User: What surface of arsenate reductase from Sediminicola does this 63-residue minibinder cover?

Target: MGAIAKDDQQLTIYFNSESTIGKQTHAYITASSKEIRAIDITKENLTGMQWAELADNLEVELSDLIDTKHPKFKDTYGEQDVKLEENDWIKILQGEPALITWPIVIIGNQFLLVKNPSDVVKHINH

Starting binder: SERARLERLLRELEEIQEDMIRAMEAQERGEPPEEEGAGYYQTDEDLAINLMLIAHVIRLLQQ

Predicted starting complex, target first:
Amino acid sequence: MGAIAKDDQQLTIYFNSESTIGKQTHAYITASSKEIRAIDITKENLTGMQWAELADNLEVELSDLIDTKHPKFKDTYGEQDVKLEENDWIKILQGEPALITWPIVIIGNQFLLVKNPSDVVKHINH
Amino acid sequence: SERARLERLLRELEEIQEDMIRAMEAQERGEPPEEEGAGYYQTDEDLAINLMLIAHVIRLLQQ
Repeated sequence: MGAIAKDDQQLTIYFNSESTIGKQTHAYITASSKEIRAIDITKENLTGMQWAELADNLEVELSDLIDTKHPKFKDTYGEQDVKLEENDWIKILQGEPALITWPIVIIGNQFLLVKNPSDVVKHINH
Repeated sequence: SERARLERLLRELEEIQEDMIRAMEAQERGEPPEEEGAGYYQTDEDLAINLMLIAHVIRLLQQ
């Protein structure tokens, strides 16, 4: 279907610049020869609709985008069952970007939740 | 063979990467390191170097 160049991919990354995994994924992608668009989610807020669209394309729950083992999450929610509504997760994503440990990388039409930067390396070179 | 050697090296580097990620996450979360089979200690530089080695070996395998 109209694909003239297989390597004509735009790379977009949503990352937490205070996360080691986020920083390293961003650094690797930046060092690549591809055009990139980088959004530091600690500096640019996404709308709830944008977060919902990301989760939907990743085929995960909104809660999967939040590091619930993070000390700050435990300090706030550790003494209660984590049974939050969709809107509550969106509020956390927007208000507590420090809890977003894993960057989201978009390569063409593929969305990746990157828990290990080596996964992006393999995906880009495949 | 050289290809087989590179494939073994890639697997070793990937295992090291996973161990480093696990150890770093435990450290950032204030969790104790695993007693037996503890992975490598790492800094941000160690993670970056290992990632670049993985990328390099993948490029060699694609030649």

Model: Its two helices and connecting loop cover a mostly helical surface, including the target's Thr20 to Tyr28, Asp67 to Lys74, Trp102 and Asn116 to Asn125. All structures and binding effects here are computed predictions, so experiments might disagree. Substituted residues are always the binder's, and their contact partners are the target's.

User: Ile21 rests against the target's Ile21, while Arg29 and Glu31 form salt bridges with Asp67 and Lys74. Does the mutant with Ile21 to Trp, Arg29 to Trp and Glu31 to Asn weaken or strengthen the association?

Model: It is predicted to weaken it. No reliable pose emerges, though losing charge pairs and adding bulky rings could both contribute.

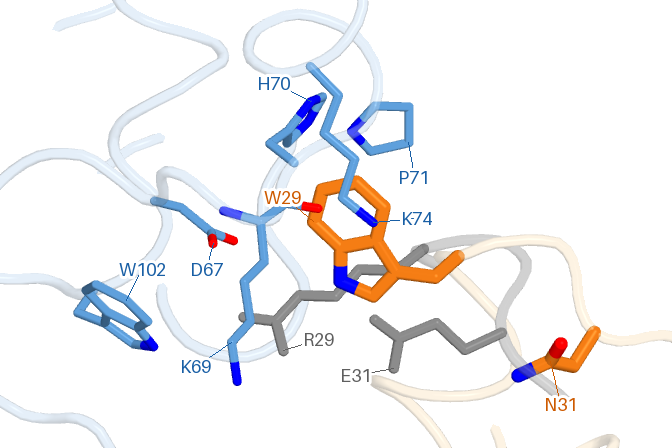
Arg29 to Trp and Glu31 to Asn on the earlier pose near target Asp67 and Lys74, with old side chains gray, new ones orange and target residues blue. Dashes in these pictures mark polar contacts in a single prediction; only those that persist from model to model count as bonds in the text.

User: Glu31 pairs with Lys74, Asp44 pairs with Lys23, and Ala48 grazes Gln24. Is combining Glu31 to Trp, Asp44 to Tyr and Ala48 to Thr neutral for binding?

Model: Yes, neutral in the prediction. Trp31 lies against Lys69 and Pro71, and Tyr44 hydrogen bonds to the backbone of Lys23 and Gln24, perhaps offsetting the lost salt bridges.

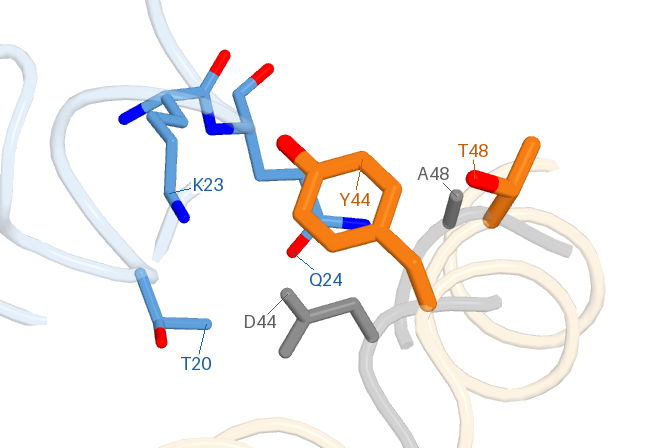
Asp44 to Tyr and Ala48 to Thr beside target Lys23 and Gln24.

User: Leu47 leans on Gln24. Does Leu47 to Phe favour binding or disfavour it?

Model: Neither, the model suggests. Phe47 keeps Gln24 and reaches Pro117, so a larger hydrophobic side chain seems to fit without adding much.

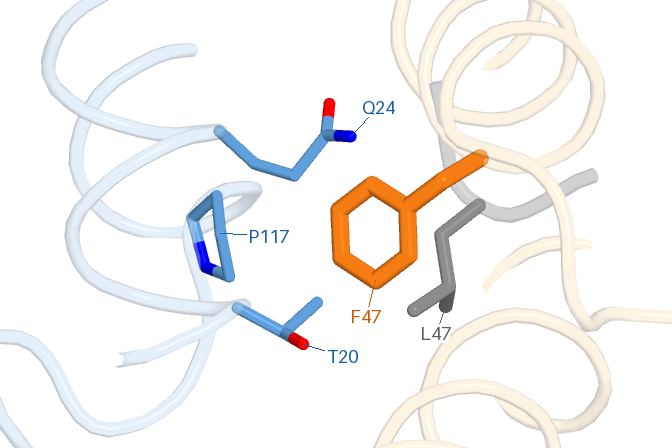
Leu47 to Phe beside target Gln24 and Pro117.

User: Does Leu47 to Asn, at that same Gln24 contact, leave binding unchanged?

Model: No, predicted binding goes down, with no dependable pose. Since Leu and Phe both serve, Asn is probably too small or polar.

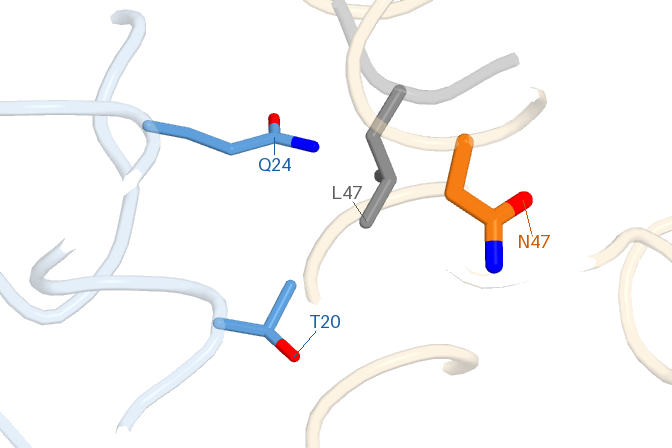
Leu47 to Asn on the earlier pose near target Thr20 and Gln24.

User: Glu25 hydrogen bonds to Trp102. Would Glu25 to Phe disrupt binding, together with Glu31 to Arg and Leu47 to Arg at the Lys74 and Gln24 contacts?

Model: Yes, modelled binding is disrupted, and placement becomes uncertain. Arg31 may repel Lys74, but either other substitution could also matter.

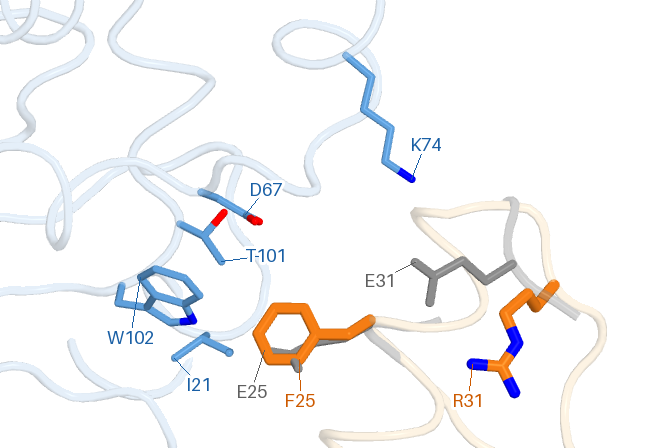
Glu25 to Phe and Glu31 to Arg on the earlier pose near target Trp102 and Lys74.

User: Glu14 pairs with Lys122, Glu28 hydrogen bonds to Thr20, and Arg29 pairs with Asp67. Do Glu14 to Pro, Glu28 to Asp and Arg29 to Val weaken or strengthen the association?

Model: They weaken it in the model, leaving no trustworthy pose. Plausibly, proline distorts the first helix and the salt bridges are missed.

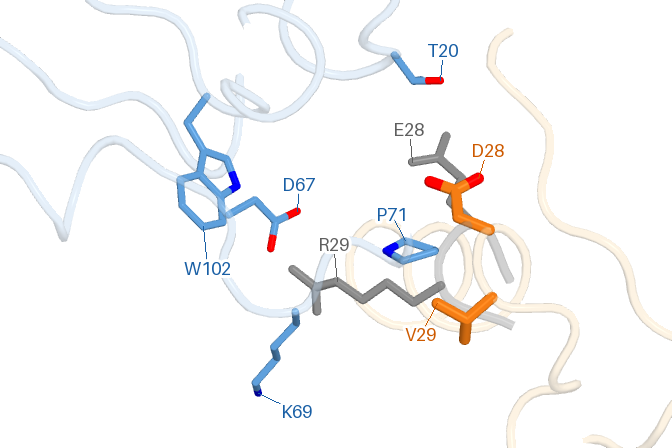
Arg29 to Val and Glu28 to Asp on the earlier pose near target Asp67 and Thr20.

User: Glu18 brushes Asn116, while His56 and Arg59 lack stable partners. Is the mutant with Glu18 to Pro, His56 to Met and Arg59 to Tyr neutral?

Model: No, it is predicted to be detrimental, and its pose is unresolved. Proline is again a suspect, since it cannot donate the backbone hydrogen bond a helix needs.

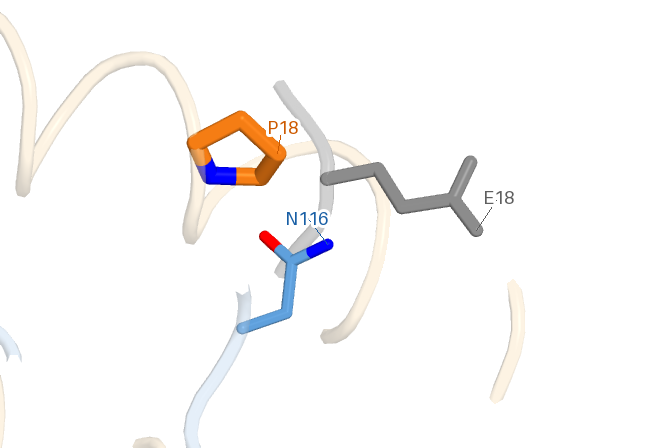
Glu18 to Pro near target Asn116.

User: Glu34, in the loop, makes no lasting target contact. Does Glu34 to Pro favour binding or disfavour it?

Model: It favours predicted binding, and this mutant becomes the parent sequence. Contacts don't explain why: Pro34 has no partner either, and the binder's Glu25 loses its hydrogen bond to Trp102. Proline may usefully stiffen the loop.

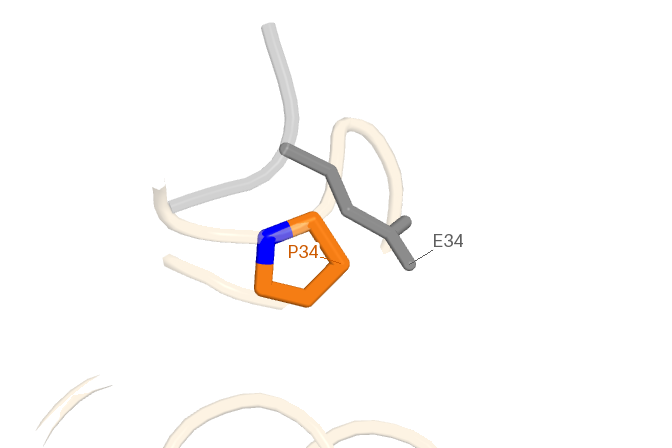
Glu34 to Pro, with no target residue close enough to draw.

User: Gln17 hydrogen bonds to Asn116, Met52 lies against Tyr28, and Leu60 has no regular partner. Do Gln17 to Glu, Met52 to Arg and Leu60 to Arg leave binding unchanged?

Model: No, computed binding drops sharply. The binder sits differently, and none of the new residues holds a target contact. Putting charges at hydrophobic positions may unsettle the second helix's packing.

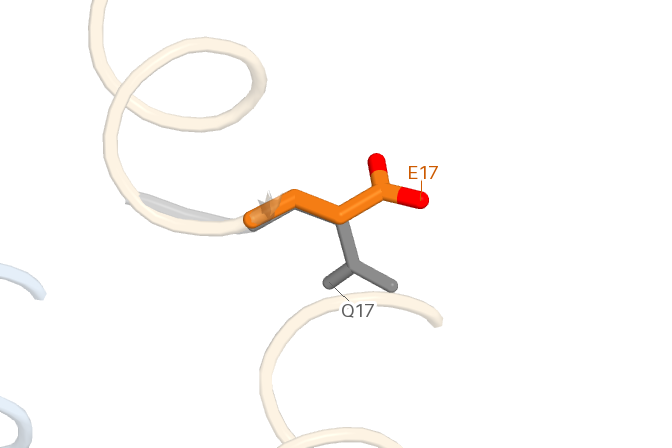
Gln17 to Glu, with the old binder laid onto the new pose and no target residue nearby.

User: Ile21 and Glu25 now skim the target's Ile21, while Leu51 nestles against Pro117, Ser118 and Val121. Would Ile21 to Ala, Glu25 to Leu and Leu51 to Met disrupt binding?

Model: Yes, severely in the prediction, with no credible pose. Shrinking one hydrophobic side chain and making another more flexible may loosen the fit.

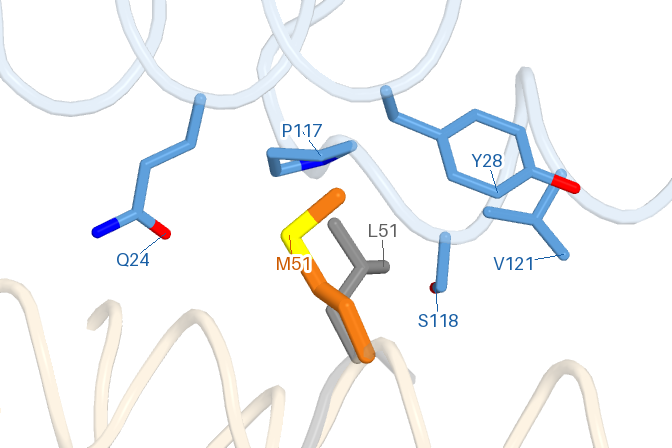
Leu51 to Met on the earlier pose near target Pro117, Ser118 and Val121.

User: Glu28 grazes Thr20 and Pro71, Ile58 rests on Lys122 and Asn125, and Arg59 brushes Asn125. Do Glu28 to Arg, Ile58 to Leu and Arg59 to Lys weaken or strengthen the association?

Model: They do neither in the model, so the parent sequence stays. The pose is different and all three lose contact, which leaves the even outcome unexplained.

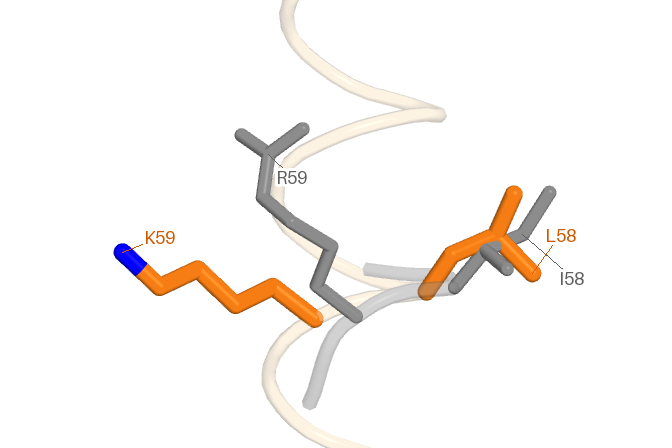
Ile58 to Leu and Arg59 to Lys, with the old binder on the new pose and no target residue nearby.

User: Gln17 and Met52 contact Asn116 and Tyr28, while Asn50 has no settled partner. Is combining Gln17 to Glu, Asn50 to His and Met52 to Arg neutral?

Model: No, it is predicted to be highly beneficial, and all three enter the parent sequence. The pose shifts, and His50 packs against and hydrogen bonds to Tyr28, as a polar aromatic ring can. Glu17 and Arg52 hold no contacts, and they fare badly when accompanied by Leu60 to Arg. That points toward His50, although no mutant isolates it.

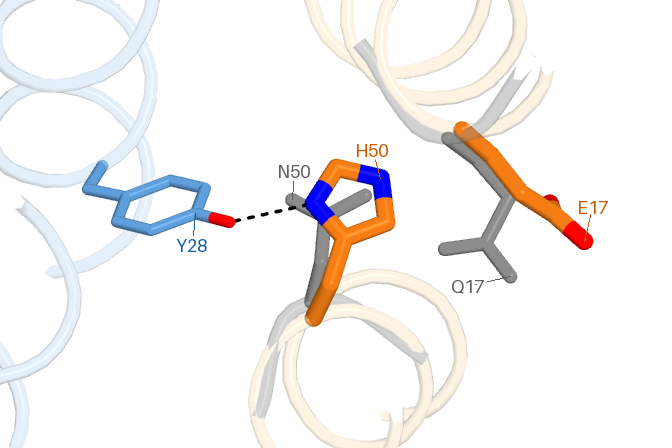
Gln17 to Glu and Asn50 to His with target Tyr28, the old binder laid onto the new pose.

User: Asp19 lacks a partner, Glu36 rests on Pro71, and His56 skims Ala31. Do Asp19 to Glu, Glu36 to Asp and His56 to Gln favour binding or disfavour it?

Model: They disfavour it, as modelled. In a shifted pose, Glu19 brushes Thr20 and Lys23, and Asp36 hydrogen bonds to Thr20, which may not repay the lost Pro71 packing.

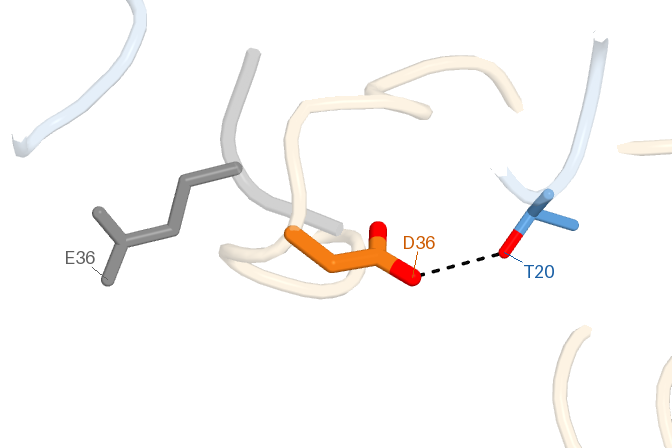
Glu36 to Asp near target Thr20, with the old binder on the new pose.

User: In the loop, Gly37 grazes His70, Tyr41 has no stable contact, and Gln42 brushes Gln24. Do Gly37 to Leu, Tyr41 to Glu and Gln42 to Tyr leave binding unchanged?

Model: No, predicted binding goes up, and these join the parent sequence. The pose shifts, Tyr42 hydrogen bonds to Gln24, and Leu37 lightly meets Thr20 and Ile21. The binder's Glu36, Ala38 and Tyr40 gain contacts with Thr20, Trp102 and Asn116 respectively, suggesting that the whole loop seats better.

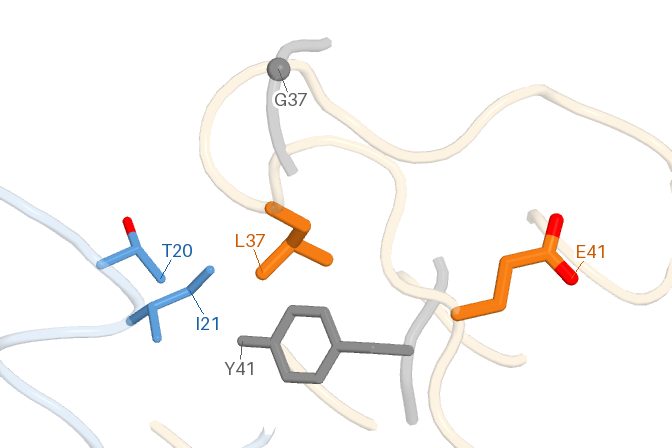
Gly37 to Leu and Tyr41 to Glu with target Thr20 and Ile21, the old binder laid onto the new pose.

User: Ile16 lies against Gln24, Ala38 against Trp102, and Glu45 pairs with Lys122. Would Ile16 to Val, Ala38 to Val and Glu45 to Asp disrupt binding?

Model: Yes, computed binding is badly disrupted. The pose shifts, with Val16 keeping Gln24, Val38 moving to Pro71 and Asp45 losing the salt bridge. Asp may be too short to reach Lys122, and Val too bulky beside Trp102.

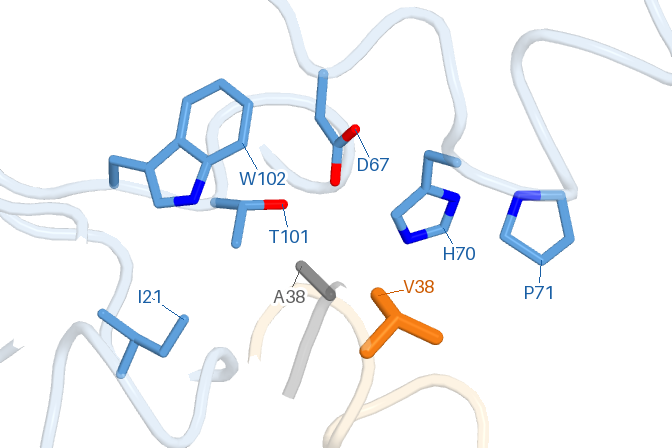
Ala38 to Val near target Pro71 and Trp102.

User: Ile16 and Tyr42 both engage Gln24, and Met20 skims Gln24 and Tyr28. Do Ile16 to Thr, Met20 to Gln and Tyr42 to Phe weaken or strengthen the association?

Model: They are expected to weaken it. All three lose contact in a different pose. Phe lacks tyrosine's hydrogen-bonding hydroxyl, and the polar replacements probably pack less well.

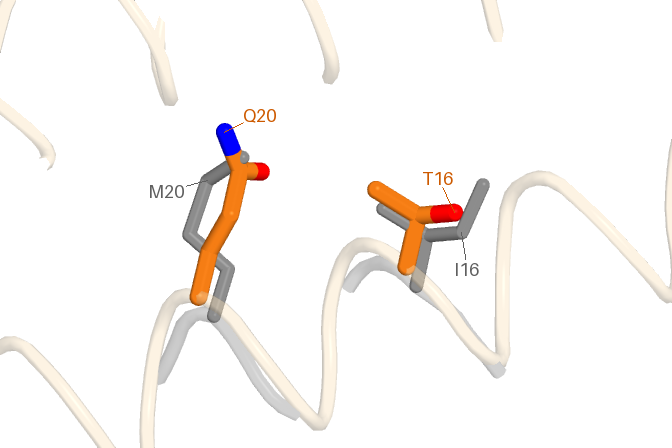
Ile16 to Thr and Met20 to Gln, with the old binder on the new pose and no target residue nearby.

User: Are Ile16 to Ser, Glu45 to Gln and His56 to Glu neutral together, given the existing contacts with Gln24, Lys122 and, faintly, Ala31?

Model: No, they are strongly detrimental in the prediction. Ser16 still meets Gln24 and Glu56 reaches Ile4, but Gln45 only grazes Lys122, and the binder's Ile49 stops packing there. Losing the salt bridge is a likely contributor.

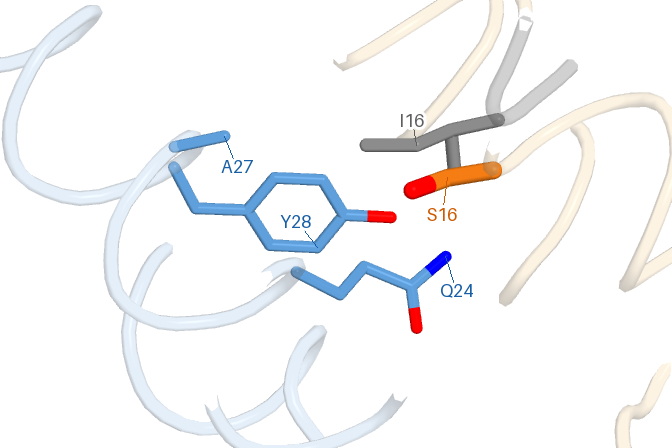
Ile16 to Ser near target Gln24, Ala27 and Tyr28.

User: Glu36 now rests on Thr20. Does Glu36 to Lys leave binding unchanged?

Model: No, modelled binding goes down. Lys36 makes a backbone hydrogen bond with Thr20, but the binder's Ala38 and Ile49 lose packing against Trp102 and Ser118, and its Asp46 loses a hydrogen bond to Asn116. The charge reversal may unseat the loop, though charge may not be everything, since the mutant containing Asp36 also falls behind.

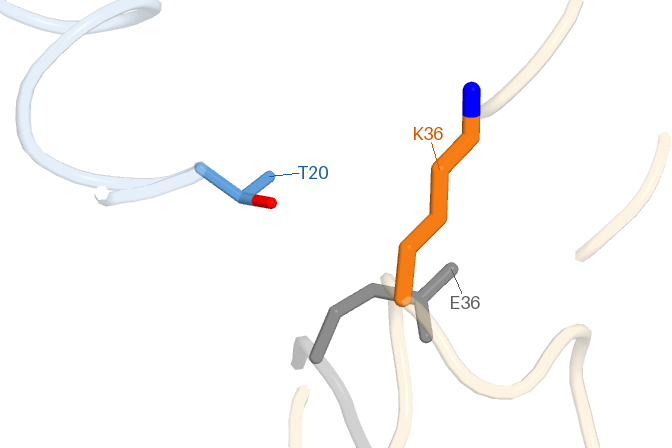
Glu36 to Lys near target Thr20, with the old binder on the new pose.

User: Which design comes out best overall?

Model: This one: SERARLERLLRELEEIEEDMIRAMEAQERGEPPPEELAGYEYTDEDLAIHLRLIAHVIRLLQQ

It carries Gln17 to Glu, Glu34 to Pro, Gly37 to Leu, Tyr41 to Glu, Gln42 to Tyr, Asn50 to His and Met52 to Arg. Its predicted binding is far better than the starting binder's, and its interface is confidently modelled.

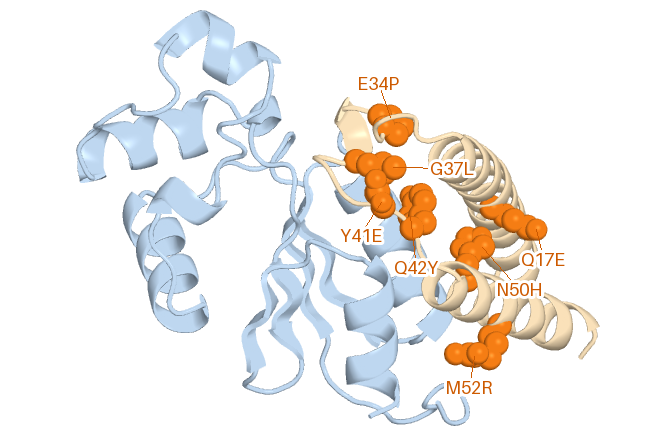
The final complex, with the target pale blue, the binder pale orange and side chains that differ from the start as orange spheres.

User: What does this target want from a binder?

Model: The predictions favour surrounding the target's Tyr28 with hydrophobic side chains and a hydrogen-bonding ring, supplied by the binder's Leu13, Leu53 and His50. Nearby, binder Leu9 covers Ala27, Thr30 and Ala31, while binder Ile16 and Tyr42 give Gln24 packing and a hydrogen bond.

Across the site, they favour acidic binder residues beside a hydrophobic one: Glu45 pairs with Lys122, Asp46 hydrogen bonds to Asn116 and Ser118, and Ile49 covers Ser118, Val121 and Lys122. In the binder's loop, they favour Pro34, Glu36 against Thr20, a small Ala38 against Trp102 and Tyr40 bonding to Asn116.

They argue against lysine at binder position 36 and, in the starting pose, asparagine at 47. Less certainly, since these substitutions come in groups, they discourage proline within the first helix, small polar residues at 16, extra bulk at 38, and shortening or neutralising Glu45.